The starting design was a 63-residue minibinder that laid two helices against a phage portal protein from Eubacteriales.

Target sequence: MNLQAFMVQNQRATETVKRIISDRFKNEKGEIEAFELRGITTKEEMKIRKSCMVEVAIKKGVKVKQLDQEAFMLKMATACVVYPDLKSEELQNYFGVRGEEDTLLELLSAPGEYQELLSAMQELNGYSKDMNQLKEEAKN

Starting binder: VTEEELEEMKRRRAERRKQIKEDKEIFYNRLFGPGAEKLSPEQFQRMLEFFFYLTQMEKALDQ

Structure prediction before any mutation:
């Protein structure tokens, strides 16, 4: 029994990766300031997924739970962003909002920017189990 | 950002673009090809939502 092989840390959740999301964000030298993103843990994803389940009526008297995809992706993307710090009071005051998600949406207000972050987040974390299952169903 | 980092970013972006296009084609063929009538309304809705999501990702990568 080699339990030592399983005694490893999740570096994706503790280390960040730089990604250019938009050329609008420049430092004082005019250089593009990259975002720093981290991977999402299984615990975090499960919690976020649960918080985004909604009931949808498919016919009279019949309801199913479905994932609110937009809310899920926004919460996942928000959790991935380590830099800039979306919890920053300075940043939230600048945009006149409260909360990380509203701050993120104000920050990435130019066309295509939010989609670029979503693409980077998916590259870093991969597809969810649900998305991979849909892909397998589509092949058959 | 170094020259090496920029080249690695370009490679990763190209890989993402290719994967997204392949996945988009899979869903397009399932949604609009033979056998689409066999999908439940729930399956069709979920696959269509994912297809449009992938379209948004492709647009972001194409700029």
């Amino acid at each position: 029994m080699n339990l030592q092989a399983f005694m490893v840390q999740n570096q994706r959740a503790t280390e960040t990766v730089k990604r250019i999301i938009s050329d609008r964000f420049k430092n004082e030298k005019g250089e593009i300031e990259a975002f720093e993103l981290r991977g999402i843990t299984t615990k975090e994803e499960m919690k976020i997924r649960k918080s985004c389940m909604v009931e949808v009526a498919i016919k009279k008297g019949v309801k199913v739970k479905q994932l609110d995809q937009e809310a899920f992706m926004l919460k996942m993307a928000t959790a991935c962003v380590v830099y800039p710090d979306l919890k920053s009071e300075e940043l939230q005051n600048y945009f006149g909002v409260r909360g990380e998600e509203d701050t993120l949406l104000e920050l990435l207000s130019a066309p295509g920017e939010y989609q670029e972050l979503l693409s980077a987040m998916q590259e870093l974390n991969g597809y969810s189990k649900d998305m991979n299952q849909l892909k397998e169903e589509a092949k058959n | 950002v170094t020259e090496e980092e920029l080249e690695e970013m370009k490679r990763r972006r190209a890989e993402r673009r290719k994967q997204i296009k392949e996945d988009k084609e899979i869903f397009y063929n399932r949604l609009f090809g033979p056998g689409a009538e066999k999908l439940s309304p729930e399956q069709f809705q979920r696959m269509l939502e994912f297809f449009f999501y992938l379209t948004q990702m492709e647009k972001a990568l194409d700029q």

On the binder's first helix, R13 and R16 formed salt bridges with target E116, while F27 and R30 rested against the target's C-terminal helix. On the second, F50, Y53, L54 and M57 covered a largely hydrophobic surface that included target M73, L118, Y127 and M131. Every structure and outcome here was computed, and none was measured at the bench. Each mutant was compared with its parent, the best design at that point.

The R30T mutant showed far poorer predicted binding. R30 had lain against target A138, and a short, branched threonine may have lacked the reach or suited the helix less well. The mutant could not be placed reliably on the target.

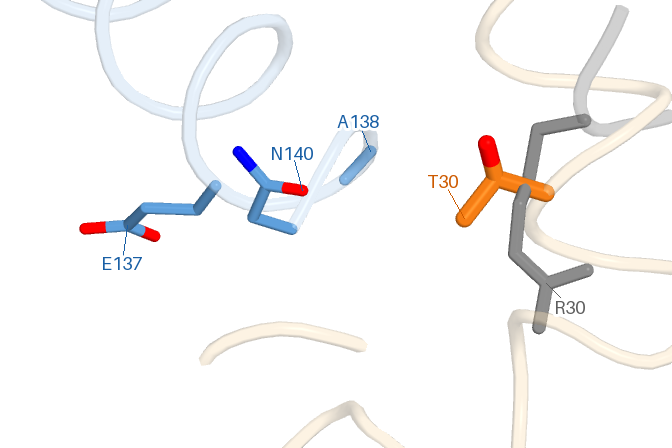
R30T beside target E137, A138 and N140, with the old side chain gray, the new one orange and target residues blue. Only one of the repeated predictions is pictured each time, with dashes for its possible hydrogen bonds; the text follows the consensus of the predictions, so the two can differ.

In the presence of E42T+F50K, modelled binding appeared diminished. E42 had made no lasting contact, whereas F50 had covered target Y127 and M131. No dependable pose emerged. A charge on that greasy patch was the likelier culprit, although the two mutations were not separated.

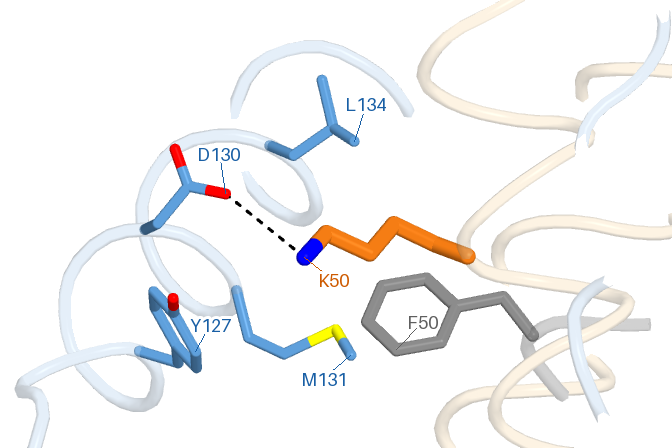
F50K with target Y127, D130, M131 and L134.

Predicted binding after R12H+Y53L was worse than the parent's. R12 had touched target E123 and the like-charged R19, while Y53 had leaned on target M73 and hydrogen-bonded to Q122. The new placement was uncertain, but leucine's side chain could not have kept that bond, which perhaps outweighed any relief of repulsion.

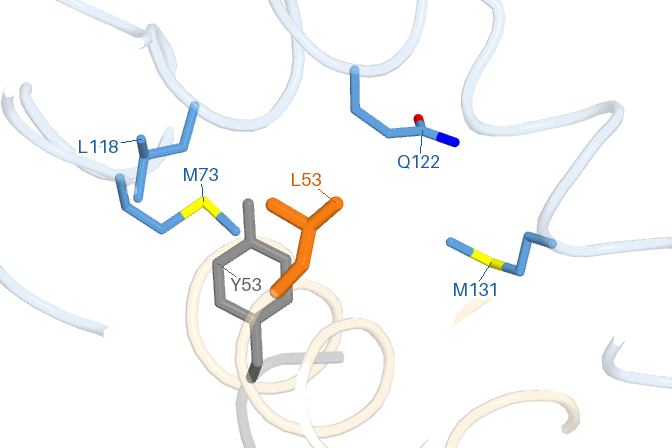
Y53L among target M73, L118, Q122 and M131.

Carrying R12F+R16S, the binder was predicted to interact more weakly than the parent. R16 had bridged to target E116 and E123 and hydrogen-bonded to S119. Removing two arginines from beside these acidic residues plausibly loosened the first helix, and no clear binding mode remained.

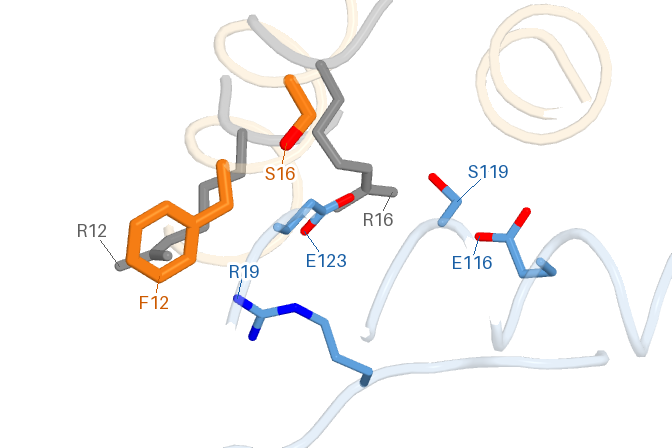
R12F and R16S near target R19, E116, S119 and E123.

Near the end of the second helix, A60Y weakened predicted binding. The alanine had sat against target Q115, where a tyrosine ring may not have fitted, though the mutant's position was too uncertain to confirm a clash.

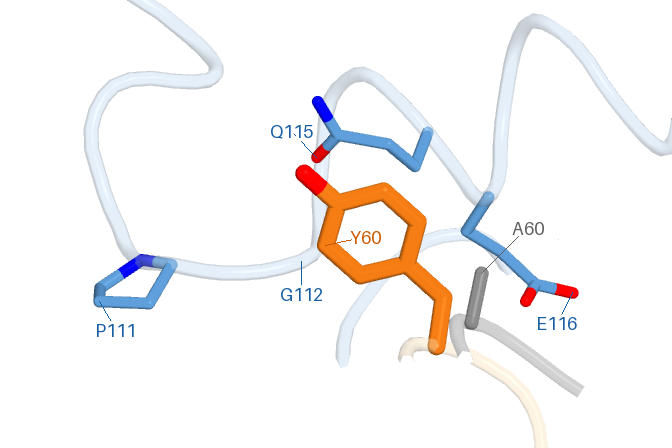
A60Y laid onto the parent's pose, with target P111, G112, Q115 and E116.

The L61F mutant showed better predicted binding and became the parent. Leucine had only grazed target E116 and S119, whereas phenylalanine settled on target Q115. The binder also shifted, bringing its V1, L6 and M9 against target I20, I32 and E116, respectively, and taking R12 away from target R19. The gain may have owed as much to this reseating as to the ring's own contact.

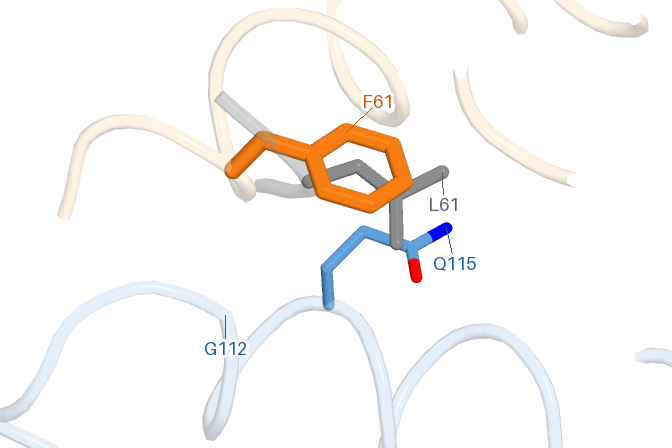
L61F near target G112 and Q115, with the old binder laid onto the new pose.

With L54S present, modelled binding appeared greatly diminished. L54 had pressed against target M131 from the second helix. A small polar serine presumably left that methionine poorly covered, and the binder found no convincing seat.

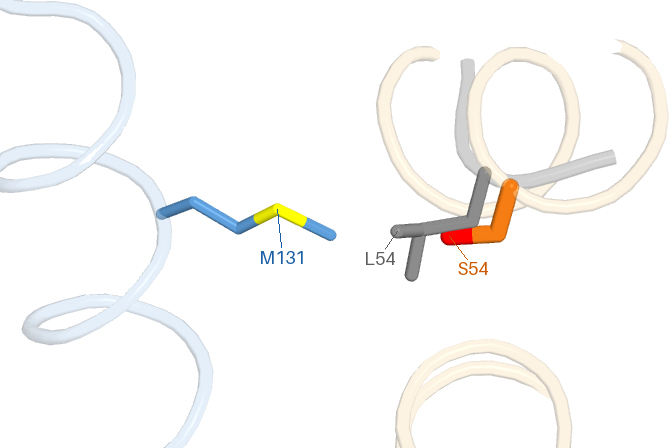
L54S opposite target M131.

Predicted binding after Y53R+M57G was worse than the parent's. Y53 had touched target M73, Q122, Y127 and M131, but arginine kept only M73. M57 had lain across target M73, L118 and S119, whereas glycine hardly reached the surface. The binder shifted and gained a salt bridge from its E5 to target K18, apparently too little to repay the lost packing.

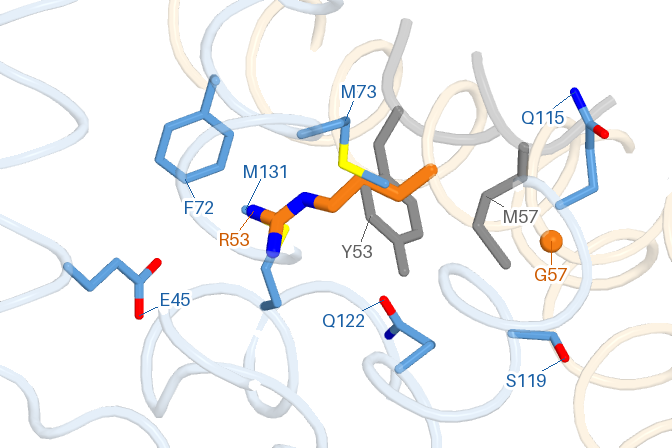
Y53R and M57G with target residues including F72, M73, S119, Q122 and M131.

Carrying R16K+F50Y, the binder formed a far weaker predicted interaction, with no well-defined pose. Lysine kept the charge but probably could not reproduce arginine's bonds to target Q115, E116 and S119. Tyrosine added a hydroxyl to a ring that had nestled against target M131 and L134. Either change could have been responsible.

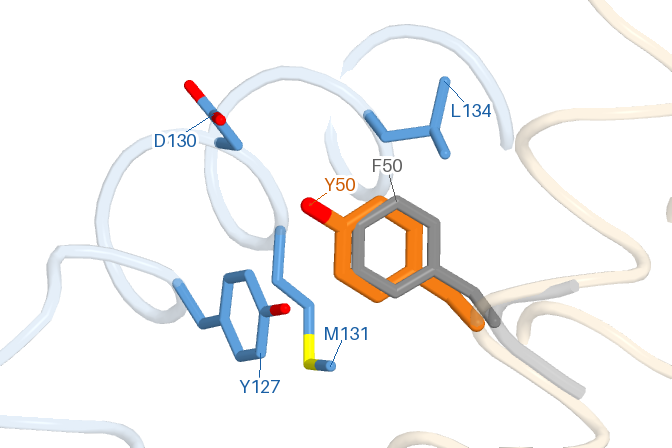
F50Y beside target Y127, D130, M131 and L134.

With one mutation on each helix, R13M+L54Y sharply weakened predicted binding. Methionine could not replace the salt bridge from R13 to target E116, and tyrosine may have been too bulky where L54 had met target M131. The complex was too poorly defined to apportion blame.

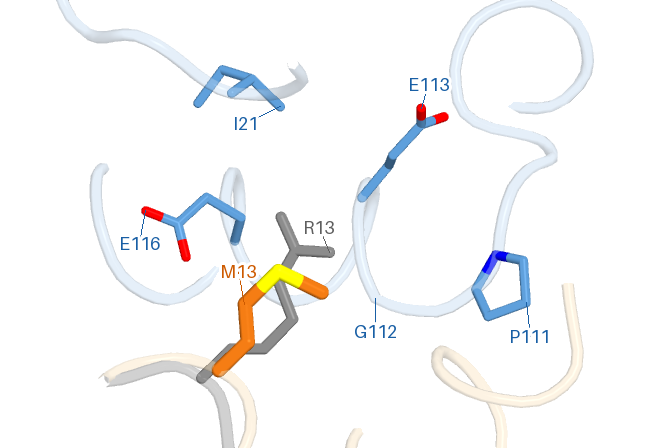
R13M near target I21, G112, E113 and E116.

The G35K+Y53W mutant showed far better predicted binding, and both mutations were carried forward. Tryptophan kept the hydrogen bond to target Q122 and the contacts with M73 and Y127, while also reaching target F72 and M121. K35, in the binder's loop, only brushed target N140, where glycine had made no steady contact. The contacts suggested that the larger ring filled the hydrophobic pocket better, but Y53W was never tested alone.

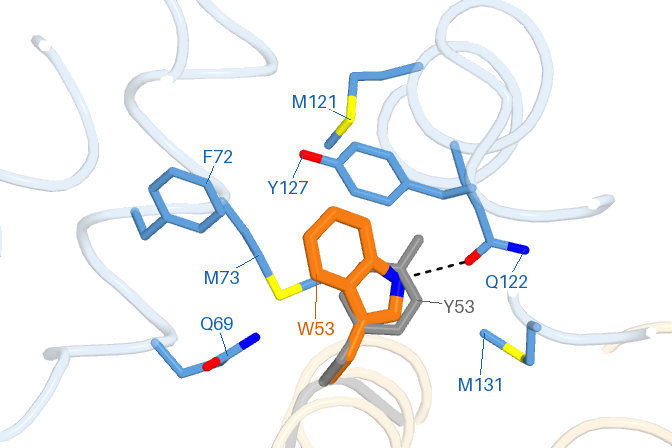
Y53W among target F72, M73, M121, Q122 and Y127.

In the presence of L6I+I20V, modelled binding appeared essentially unaffected, and the parent was retained. Isoleucine loosened the contact that L6 had made with target D23 and I32, and valine lost the glancing touch of binder I20 on target Q115. Both first-helix positions seemed peripheral enough to tolerate conservative changes.

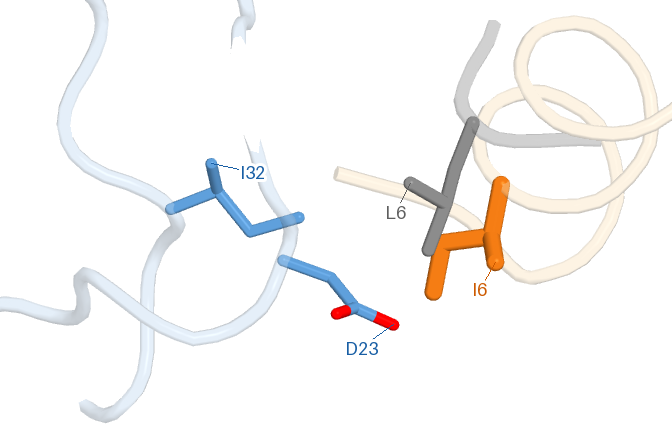
L6I beside target D23 and I32.

Predicted binding after R13G+F27Q was far worse than the parent's, and the binder's placement became uncertain. R13 had held both target E116 and the backbone of target I21, while F27 had spanned target M131, L134, K135 and A138. The pair probably removed a polar and a hydrophobic anchor from the same helix.

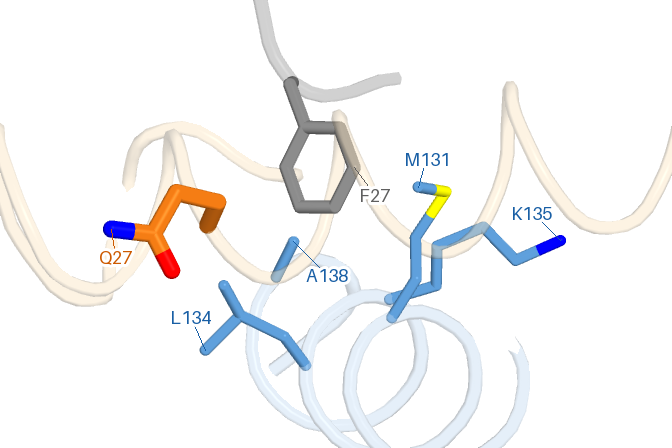
F27Q laid onto the parent's pose, with target M131, L134, K135 and A138.

Carrying F50L+L54V, the binder was expected to bind more weakly than the parent. L50 still met target M131 and L134 but no longer Y127 or D130, and V54 kept target M131. Binder M47 also lost target L134. Smaller hydrophobic residues thus seemed to preserve the docking while filling the surface less completely.

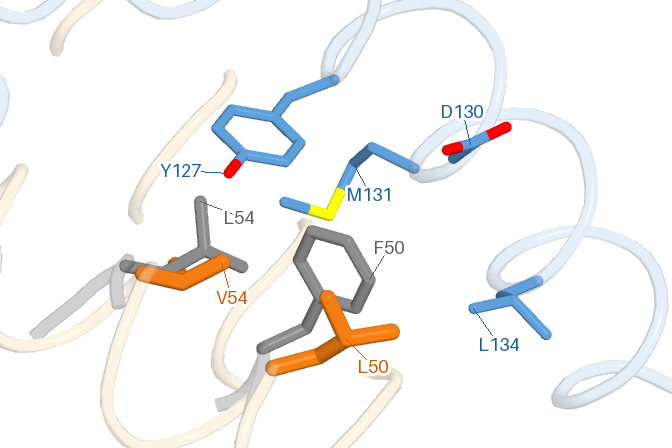
F50L and L54V with target Y127, D130, M131 and L134.

Early in the first helix, M9F greatly weakened predicted binding. Methionine had fitted against target I20 and E116, perhaps relying on a flexibility that a rigid ring lacked. No trustworthy pose was available to check this.

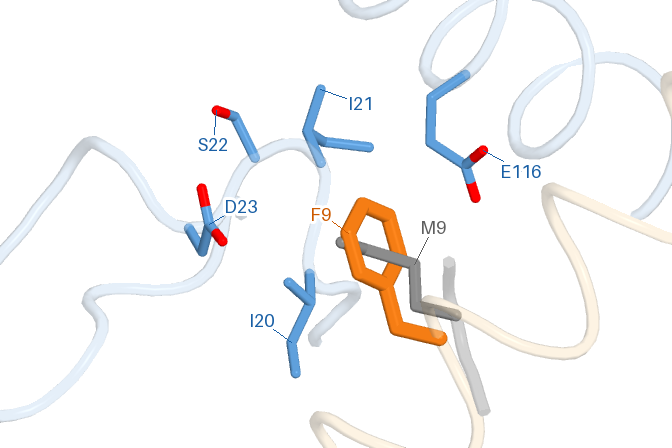
M9F near target I20, I21, S22, D23 and E116.

The R13N+I26T mutant showed far poorer predicted binding and no settled placement. I26 had only skimmed target K135, A138 and K139, so suspicion fell on the short, neutral asparagine, which could not form R13's salt bridge to target E116. Every replacement of R13 had fared very poorly, though always alongside another mutation.

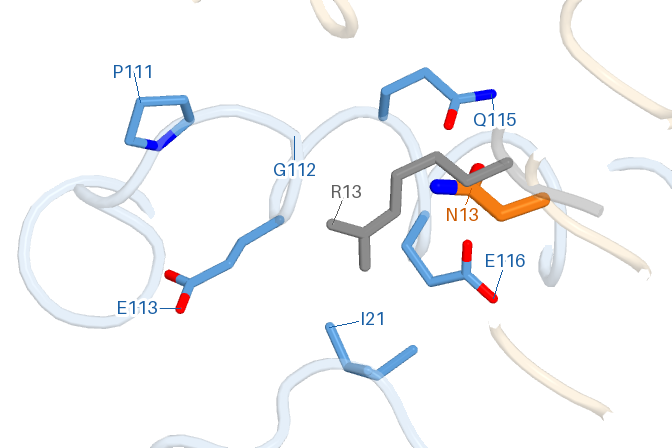
R13N with target I21, G112, Q115 and E116.

With F27D+R46V present, modelled binding appeared severely diminished. Aspartate put a charge where F27 had covered target M131, L134 and A138, and valine gave up the salt bridge from R46 to target E137. Both could have loosened the grip on the target's C-terminal helix, but the mutant's own contacts could not be established.

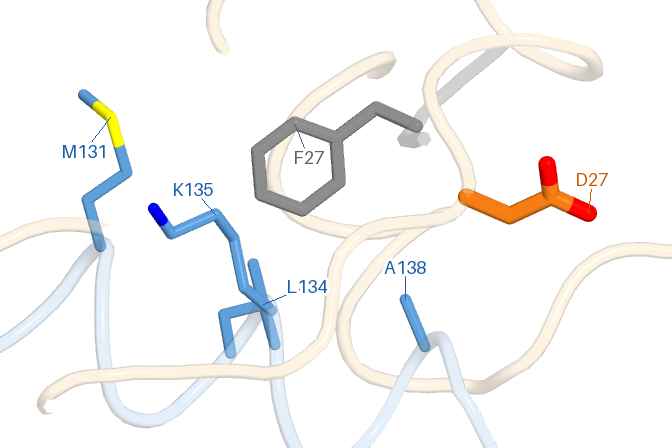
F27D laid onto the parent's pose, beside target M131, L134, K135 and A138.

Predicted binding after F52N+Q56V was better than the parent's, and the pair was kept. Both second-helix positions retained their target partners, Q69 for position 52 and Q69, E70 and M73 for position 56. Binder R46 gained a salt bridge to target D130 but approached the like-charged target R49, and F50 lost target Y127. These contacts did not clearly explain the gain, although asparagine may have suited the polar Q69, and valine the nonpolar M73.

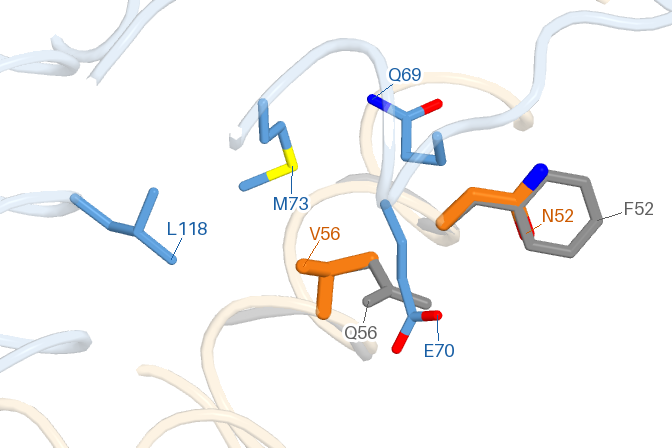
F52N and Q56V with target Q69, E70, M73 and L118.

That mutant was the best design of the run. It carried G35K+F52N+Y53W+Q56V+L61F and was predicted to bind far better than the start, through a confidently modelled interface.

Final binder: VTEEELEEMKRRRAERRKQIKEDKEIFYNRLFGPKAEKLSPEQFQRMLEFFNWLTVMEKAFDQ

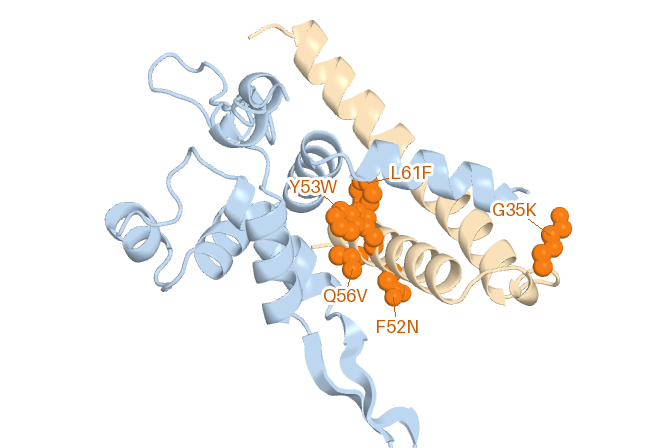
The final complex, with the target pale blue, the binder pale orange and side chains that differ from the start as orange spheres.

Taken together, the predictions favored a binder that covered the target's hydrophobic surface with closely fitting side chains. On the second helix, that meant a large aromatic hydrogen-bond donor at 53, with tryptophan reaching target F72, M73, M121 and Q122. Around it, the favored designs kept F50 and L54 on target M131 and M57 on target L118. The edge was best served by a small residue at 60, phenylalanine at 61 against target Q115, and the N52 and V56 pair beside target Q69. In the loop, K35 ended up hydrogen-bonded to the backbone of target N140, though its separate worth was unknown.

On the first helix, the predictions favored flexible M9 against target I20, arginines at 13 and 16 facing target E116, and aromatic F27 and long R30 on the target's C-terminal helix. The changes to avoid, several of them inferred from paired mutations, were polar or charged residues at 27, 50 and 54, smaller side chains in the hydrophobic center, loss of those arginines, and aromatic bulk at 9 or 60.